This site on a TOBE domain-containing protein from Cyanophyceae mixes three kinds of chemistry: exposed hydrophobic side chains, a polar loop and several arginines. An antibody Fv has to cover the greasy parts while replacing the hydrogen bonds that the polar groups would otherwise make with water.

Target: MNLLTLRCEQQAALFAHLRLPLPKAMGDPREVVLGIRPEHLCLLEKEDAQGVRGTVDLVENLGMSRLLRIKVEGYDLRLRMLLPADQPWSGEAVIFGVPRDRLHWFDSQTQVRWG

Starting Fv: VH: QVQLQQSGAELVKPGASVKISCKASGVTFTDSSINWVKQRPGKGLEWIGQIVLRNGKTNYNGKFKGKATLTADKSSSTAYMQLSSLSSEDSAVYFCARPHRSSDNKLEMYWGQGTSVTVSS VL: DIQMTQTTSSLSASLGDRVTISCRASQDIDDMLNWYQQKPDGTVKLLIYYADSLASGVPSRFSGSGSGTDYSLTISNLEQEDIATYFCQQMDKLPLTFGGGTKLEIK

Here is the predicted structure of the unmutated complex.
Amino acid sequence: MNLLTLRCEQQAALFAHLRLPLPKAMGDPREVVLGIRPEHLCLLEKEDAQGVRGTVDLVENLGMSRLLRIKVEGYDLRLRMLLPADQPWSGEAVIFGVPRDRLHWFDSQTQVRWG
Amino acid sequence: QVQLQQSGAELVKPGASVKISCKASGVTFTDSSINWVKQRPGKGLEWIGQIVLRNGKTNYNGKFKGKATLTADKSSSTAYMQLSSLSSEDSAVYFCARPHRSSDNKLEMYWGQGTSVTVSS
Amino acid sequence: DIQMTQTTSSLSASLGDRVTISCRASQDIDDMLNWYQQKPDGTVKLLIYYADSLASGVPSRFSGSGSGTDYSLTISNLEQEDIATYFCQQMDKLPLTFGGGTKLEIK
Repeated sequence: MNLLTLRCEQQAALFAHLRLPLPKAMGDPREVVLGIRPEHLCLLEKEDAQGVRGTVDLVENLGMSRLLRIKVEGYDLRLRMLLPADQPWSGEAVIFGVPRDRLHWFDSQTQVRWG
Repeated sequence: QVQLQQSGAELVKPGASVKISCKASGVTFTDSSINWVKQRPGKGLEWIGQIVLRNGKTNYNGKFKGKATLTADKSSSTAYMQLSSLSSEDSAVYFCARPHRSSDNKLEMYWGQGTSVTVSS
Repeated sequence: DIQMTQTTSSLSASLGDRVTISCRASQDIDDMLNWYQQKPDGTVKLLIYYADSLASGVPSRFSGSGSGTDYSLTISNLEQEDIATYFCQQMDKLPLTFGGGTKLEIK
């Protein structure tokens, strides 16, 4: 699972240019740990306002799948994405989507799950 | 480097109270929580509760509600646990533990050295 | 409350061996599992978090695996310093709970 410590503003976590709404139960914290499983990230073929730009700096071939390490463009954020072996991809530049219904939230001070 | 220094061993009578301290160094005190853990021989580890250091919010294991009270003093970088109405079942080693996320975003958990409490009749 | 079970309470192995310690949760904890090492002098150290992630400064001979309710800690190439008791802990829901521990001895 990708685990990212993010700054929060007005009940949203700041992930690159995106504002990811926090679960209501978390209140309005200053910081959160966001969890995203590599298999839940997806490549986007075209620019999208909800897409995040990054550069692939490591590729691991796992046979049935490939594990990409991505540096988010313009931010000090790195994460891993799992691609099926049959999904076409080439080059270093990528745009990826962050599915809002697959996010995991952890308290940055206790490290306990928030729901 | 983060260090948690606990107060020394306690020998106390039944019905008394004891207050254990846990002093943090090498870290910004308010950026985390302090967890407290009880260890009796043959009983394993039990989580007592936690205190969020920025705002003093506490979460208790229901088994220890009314037994343990967690507090913190930001000016001394010290967390405290008070145990009340002591009985022989409270004889144990008590640990404080603090989560810390390193600069490479890996989790660490720092533990104090433990404080032995012996309740003697 | 989520009950954590370590069925093996003690285990003996030889230097250089590969050992596996099991932990079972009473319900799905979605990989929210830590492994701790307690040395004979009582000092406690985090080894593994989120089921399979190595904590900072932990040797690569330690690894974690599992999902759902069933989790394992594996120690490859056992060394003398690995004499300890190993505890699992779930971090999914309060109250946080520990397994009963597995004491590892070197014969």

All structures and binding effects here are computed, and none has been measured. Numbering is sequential along each chain. Antibody residues carry VH or VL, and unprefixed residues belong to the target.

## Mutant 1: VH S33K, VL D30S, VL Y49F

VH S33 in CDR-H1 hydrogen-bonds to the Q109 backbone and rests against T110. VL D30 in CDR-L1 forms salt bridges with R37 and R113, while framework VL Y49 grazes L3.

Predicted binding is sharply reduced, and the starting Fv remains the working design. No reliable complex emerges. Lysine may crowd the loop, and serine gives up a complementary charge, but their effects cannot be separated.

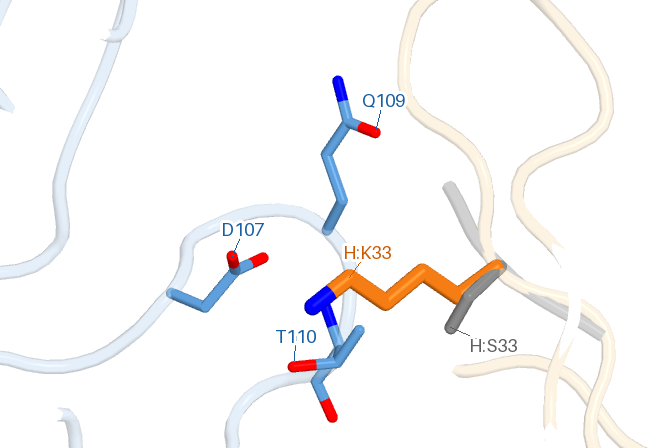
VH S33K, overlaid on the earlier pose near D107, Q109 and T110, with the old side chain gray, the new one orange and target residues blue. Only one of the repeated predictions is pictured each time, with dashes for its possible hydrogen bonds; the text counts only contacts that most of the models share.

## Mutant 2: VL M32H, Y49M, L94S

VL M32 in CDR-L1 lies against F106 and R113, VL Y49 brushes L3, and VL L94 in CDR-L3 covers V112.

The set is predicted to be very harmful and is dropped. With no dependable pose, one can only suspect that polar histidine and serine suit these hydrophobic neighbors poorly.

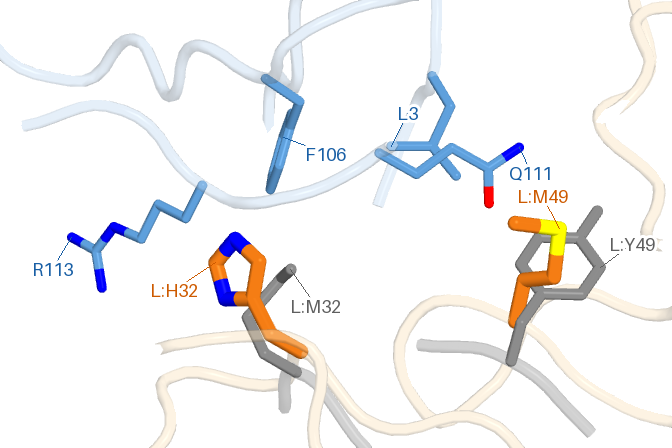
VL M32H and Y49M, with target L3, F106, Q111 and R113.

## Mutant 3: VL M32I, A51T, D92Y

VL M32 contacts F106 and R113, VL A51 in CDR-L2 has no consistent partner, and VL D92 in CDR-L3 pairs with the charge of R113.

Predicted binding is improved, so this becomes the working design. The isoleucine keeps methionine's contacts, the threonine just reaches R37, and the tyrosine both hydrogen-bonds to R113 and lies against it. Elsewhere, VH N105 gains contacts with L3 and the R78 backbone, and VL Y50 meets M1, while hydrogen bonds from VH S32 to Q109 and VH R101 to Q111 disappear.

Arginine offers a flat face as well as a charge, which may explain how an aromatic ring can replace a salt bridge. Still, the credit belongs to the three changes together.

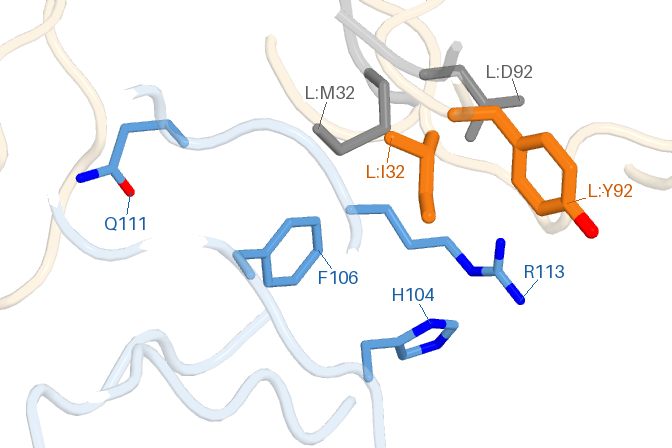
VL M32I and D92Y, with target H104, F106, Q111 and R113.

## Mutant 4: VH Q50T, R101G

VH Q50 in CDR-H2 leans on T110. VH R101 in CDR-H3 now stretches across L3, T5 and V33, hydrogen-bonding to T5.

Predicted binding is greatly reduced, and neither change is kept. The complex cannot be modelled with confidence. Both side chains shrink, probably leaving gaps, and glycine may also loosen CDR-H3.

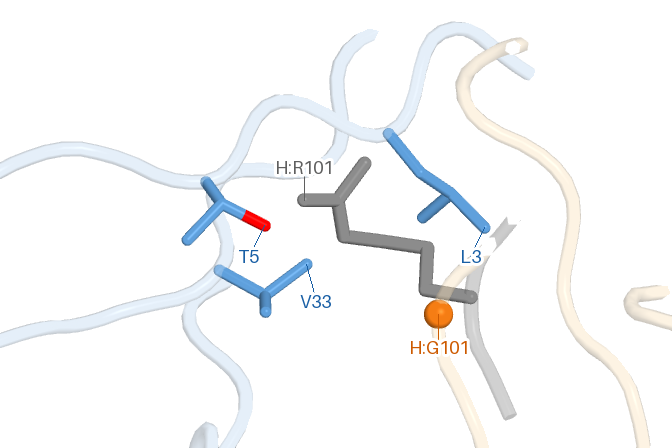
VH R101G, with target L3, T5 and V33.

## Mutant 5: VH R101V

This time only the arginine spanning L3, T5 and V33 changes.

Valine is predicted to be helpful and joins the working design. It gives up T5 but still covers L3 and V33, and VH N105 gains a backbone-to-backbone hydrogen bond with L3. The likely lesson is that this patch needs nonpolar contact, which valine supplies without bringing a charge along.

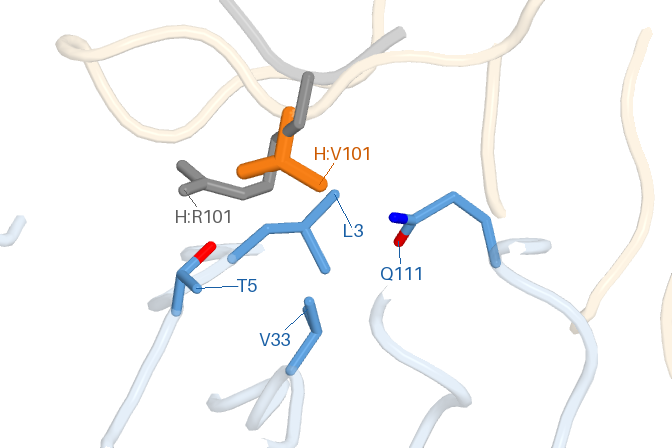
VH R101V, with target L3, T5, V33 and Q111.

## Mutant 6: VH R54H

VH R54 in CDR-H2 makes only glancing contact with Q109.

The change is predicted to be harmless but offers no gain, so arginine stays. Histidine sits more closely against Q109, which apparently counts for little at this edge of the interface.

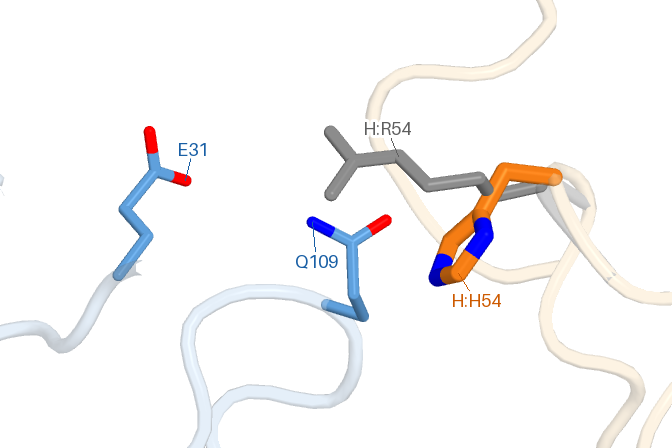
VH R54H, with target E31 and Q109.

## Mutant 7: VH S33N, VH N105F, VL L96V

VH S33 holds the Q109 backbone and touches T110. VH N105 in CDR-H3 nestles against L3 and L4, hydrogen-bonding to the backbones of L3 and R78. VL L96 in CDR-L3 skims V112.

Together these are predicted to be severely harmful, and they are discarded. No trustworthy pose is available. Phenylalanine is bulky and has no side-chain hydrogen bonding, and asparagine may be too large in place of VH S33, though either explanation is an inference.

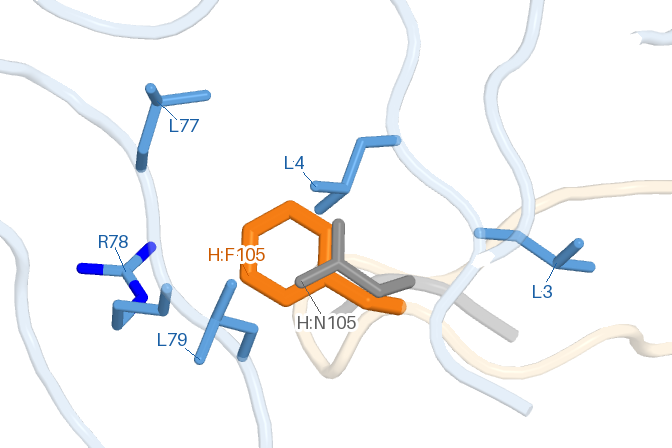
VH N105F, with target L3, L4, L77, R78 and L79.

## Mutant 8: VH R54K

The arginine that brushes Q109 becomes lysine, preserving its charge.

Predicted binding is unchanged, and the working design stands. Lysine touches Q109 just as lightly. With three side chains performing alike, this position seems to contribute little.

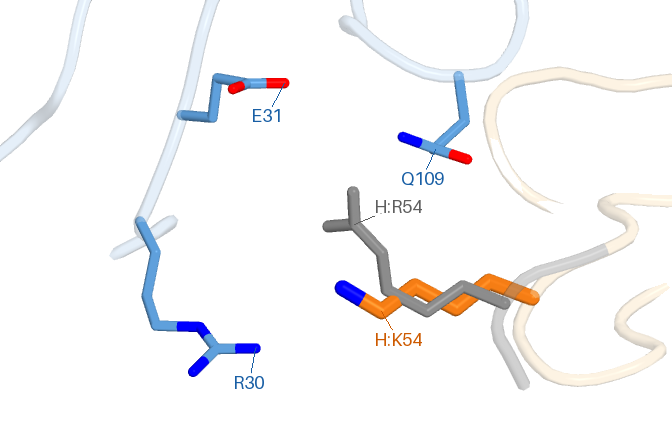
VH R54K, with target R30, E31 and Q109.

## Mutant 9: VH S32G, VL D31E

VH S32 in CDR-H1 has only faint contact with Q109, and VL D31 in CDR-L1 forms a salt bridge with R37.

The pair is predicted to be helpful, and both are carried forward. The glycine backbone hydrogen-bonds to Q109, glutamate keeps the R37 bridge, and VL I32 slips off R113. Glycine may let its loop settle closer, or the longer acid may reach R37 more comfortably. Neither is tested alone.

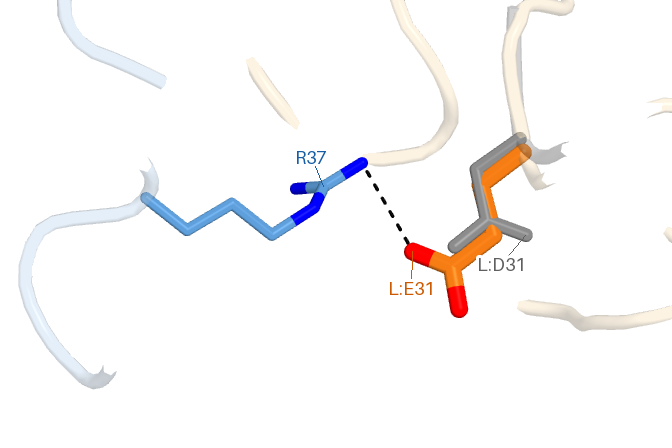
VL D31E, with target R37.

## Mutant 10: VH G32S, VH V101K, VL Y50I

VH G32 bonds to Q109 through its backbone, and VH V101 covers L3 and V33. VL Y50 in CDR-L2 lies against M1, L3 and F106, and hydrogen-bonds to R37 through its own backbone and to the backbone of Q111.

Predicted binding is reduced, so the working design is retained. Serine preserves the Q109 bond, and lysine touches L3, T5 and V33. Isoleucine keeps tyrosine's contacts except the Q111 bond. VL Y92 also loses a hydrogen bond to R113, although VL I32 regains contact there. Plausible costs are the missing tyrosine hydroxyl and the return of a charge to the patch where valine outperformed arginine.

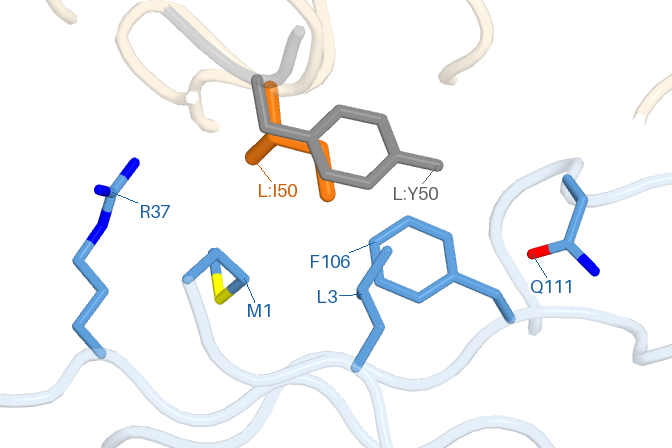
VL Y50I, with target M1, L3, R37, F106 and Q111.

## Mutant 11: VH D31S, M109I

VH D31 in CDR-H1 barely reaches Q109, and VH M109 in CDR-H3 has no lasting target contact.

These changes leave predicted binding unchanged and are not adopted. Serine is equally peripheral, and isoleucine finds no partner. VL E31 fits more closely against R37, without apparent benefit.

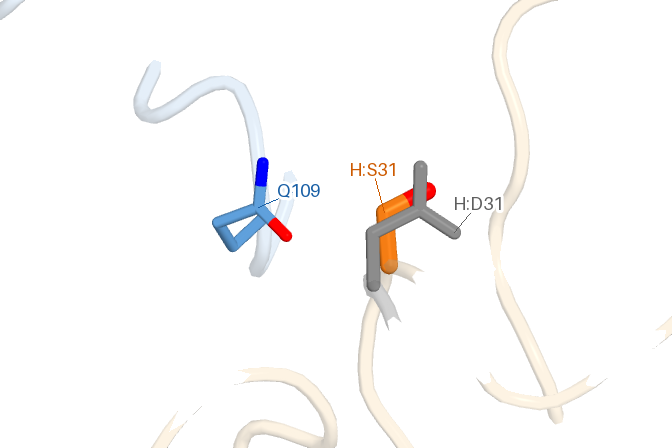
VH D31S, with target Q109.

## Mutant 12: VL L33V

VL L33 belongs to CDR-L1 but makes no regular contact with the target.

Shortening it is predicted to be harmless, with no advantage, so leucine remains. Valine also stays clear of the target, which probably explains the indifference.

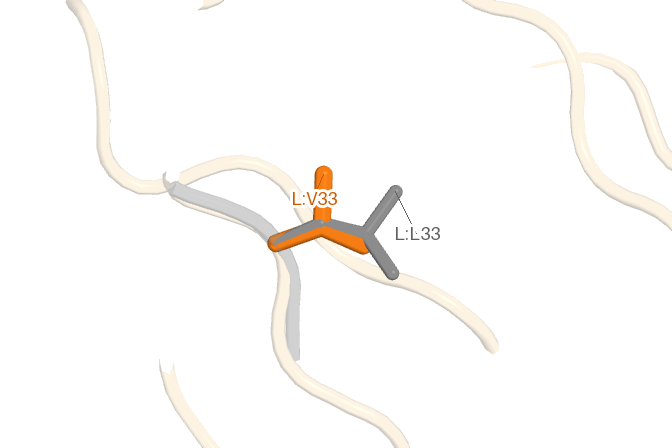
VL L33V, with no target residue close enough to draw.

## Mutant 13: VH D31S

The aspartate at the fringe of Q109 now changes alone.

Again predicted binding is unchanged, and aspartate stays. Serine makes the same light contact, suggesting that the negative charge is unnecessary here.

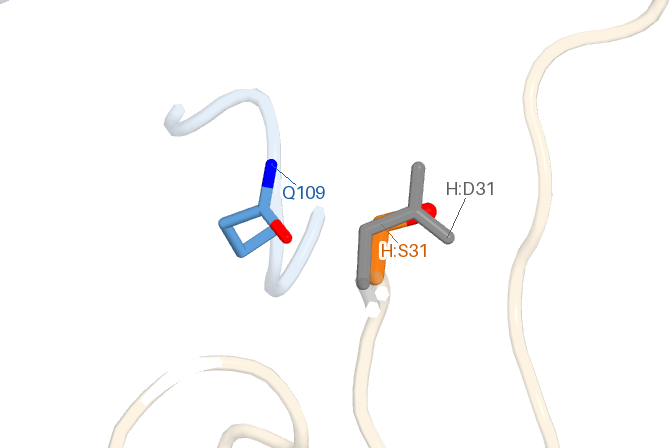
VH D31S on its own, with target Q109.

## Mutant 14: VL A55E

VL A55 in CDR-L2 sits away from the target.

Glutamate is predicted to be harmless but no better, and is left out. It finds no steady partner. VL E31 moves against R37 and the salt bridge between VH D104 and R80 disappears, so that bridge may be dispensable.

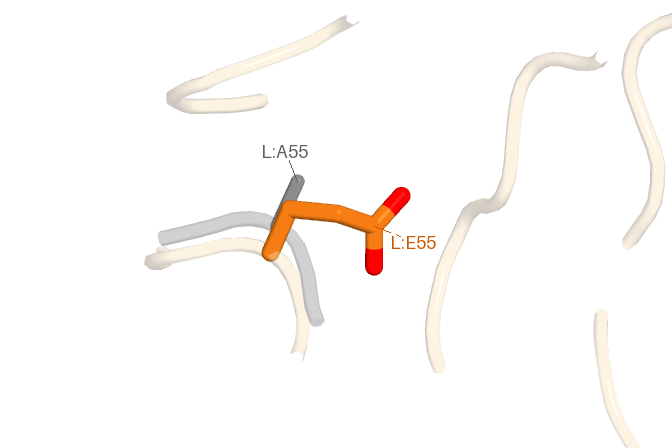
VL A55E, with no target residue within drawing range.

## What the target wants

The best design is mutant 9, carrying VH S32G and R101V with VL D31E, M32I, A51T and D92Y. Its predicted binding is greatly improved over the start, although confidence in the modelled interface is only moderate.

Final Fv: VH: QVQLQQSGAELVKPGASVKISCKASGVTFTDGSINWVKQRPGKGLEWIGQIVLRNGKTNYNGKFKGKATLTADKSSSTAYMQLSSLSSEDSAVYFCARPHVSSDNKLEMYWGQGTSVTVSS VL: DIQMTQTTSSLSASLGDRVTISCRASQDIDEILNWYQQKPDGTVKLLIYYTDSLASGVPSRFSGSGSGTDYSLTISNLEQEDIATYFCQQMYKLPLTFGGGTKLEIK

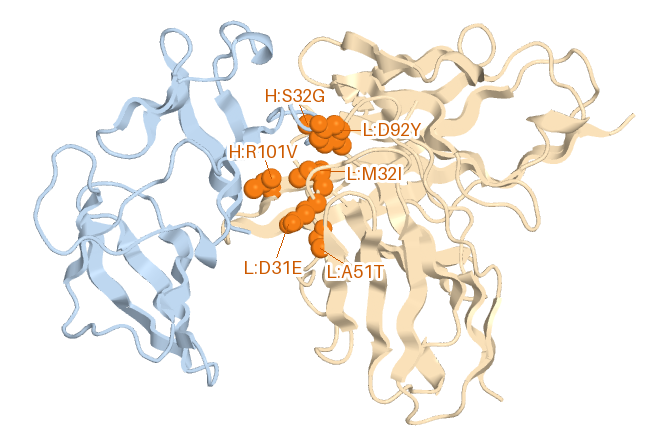
The final complex, with the target pale blue, the Fv pale orange and side chains that differ from the start as orange spheres.

The predictions favor nonpolar cover for the hydrophobic surface. The clearest case is compact VH V101 over L3 and V33, the only gain traced to a single change. The design also places VL I32 on F106, VL L94 on V112, and VL Y50 across M1, L3 and F106, with its hydroxyl available to the Q111 backbone.

They also favor small residues at VH 32 and 33 beside Q109 and T110, and asparagine at VH 105 for the L3 and R78 backbones. Among the target's arginines, R37 is served by an acid at VL 31 and R113 by tyrosine at VL 92. These preferences rest on combined changes and are less certain.

The predictions argue against a long positive side chain at VH 101 and, more tentatively, against glycine there, extra bulk at VH 33 or 105, and polar residues at VL 32 or 94. The changes tried at VH 31, 54 and 109 and VL 33 and 55 make little predicted difference.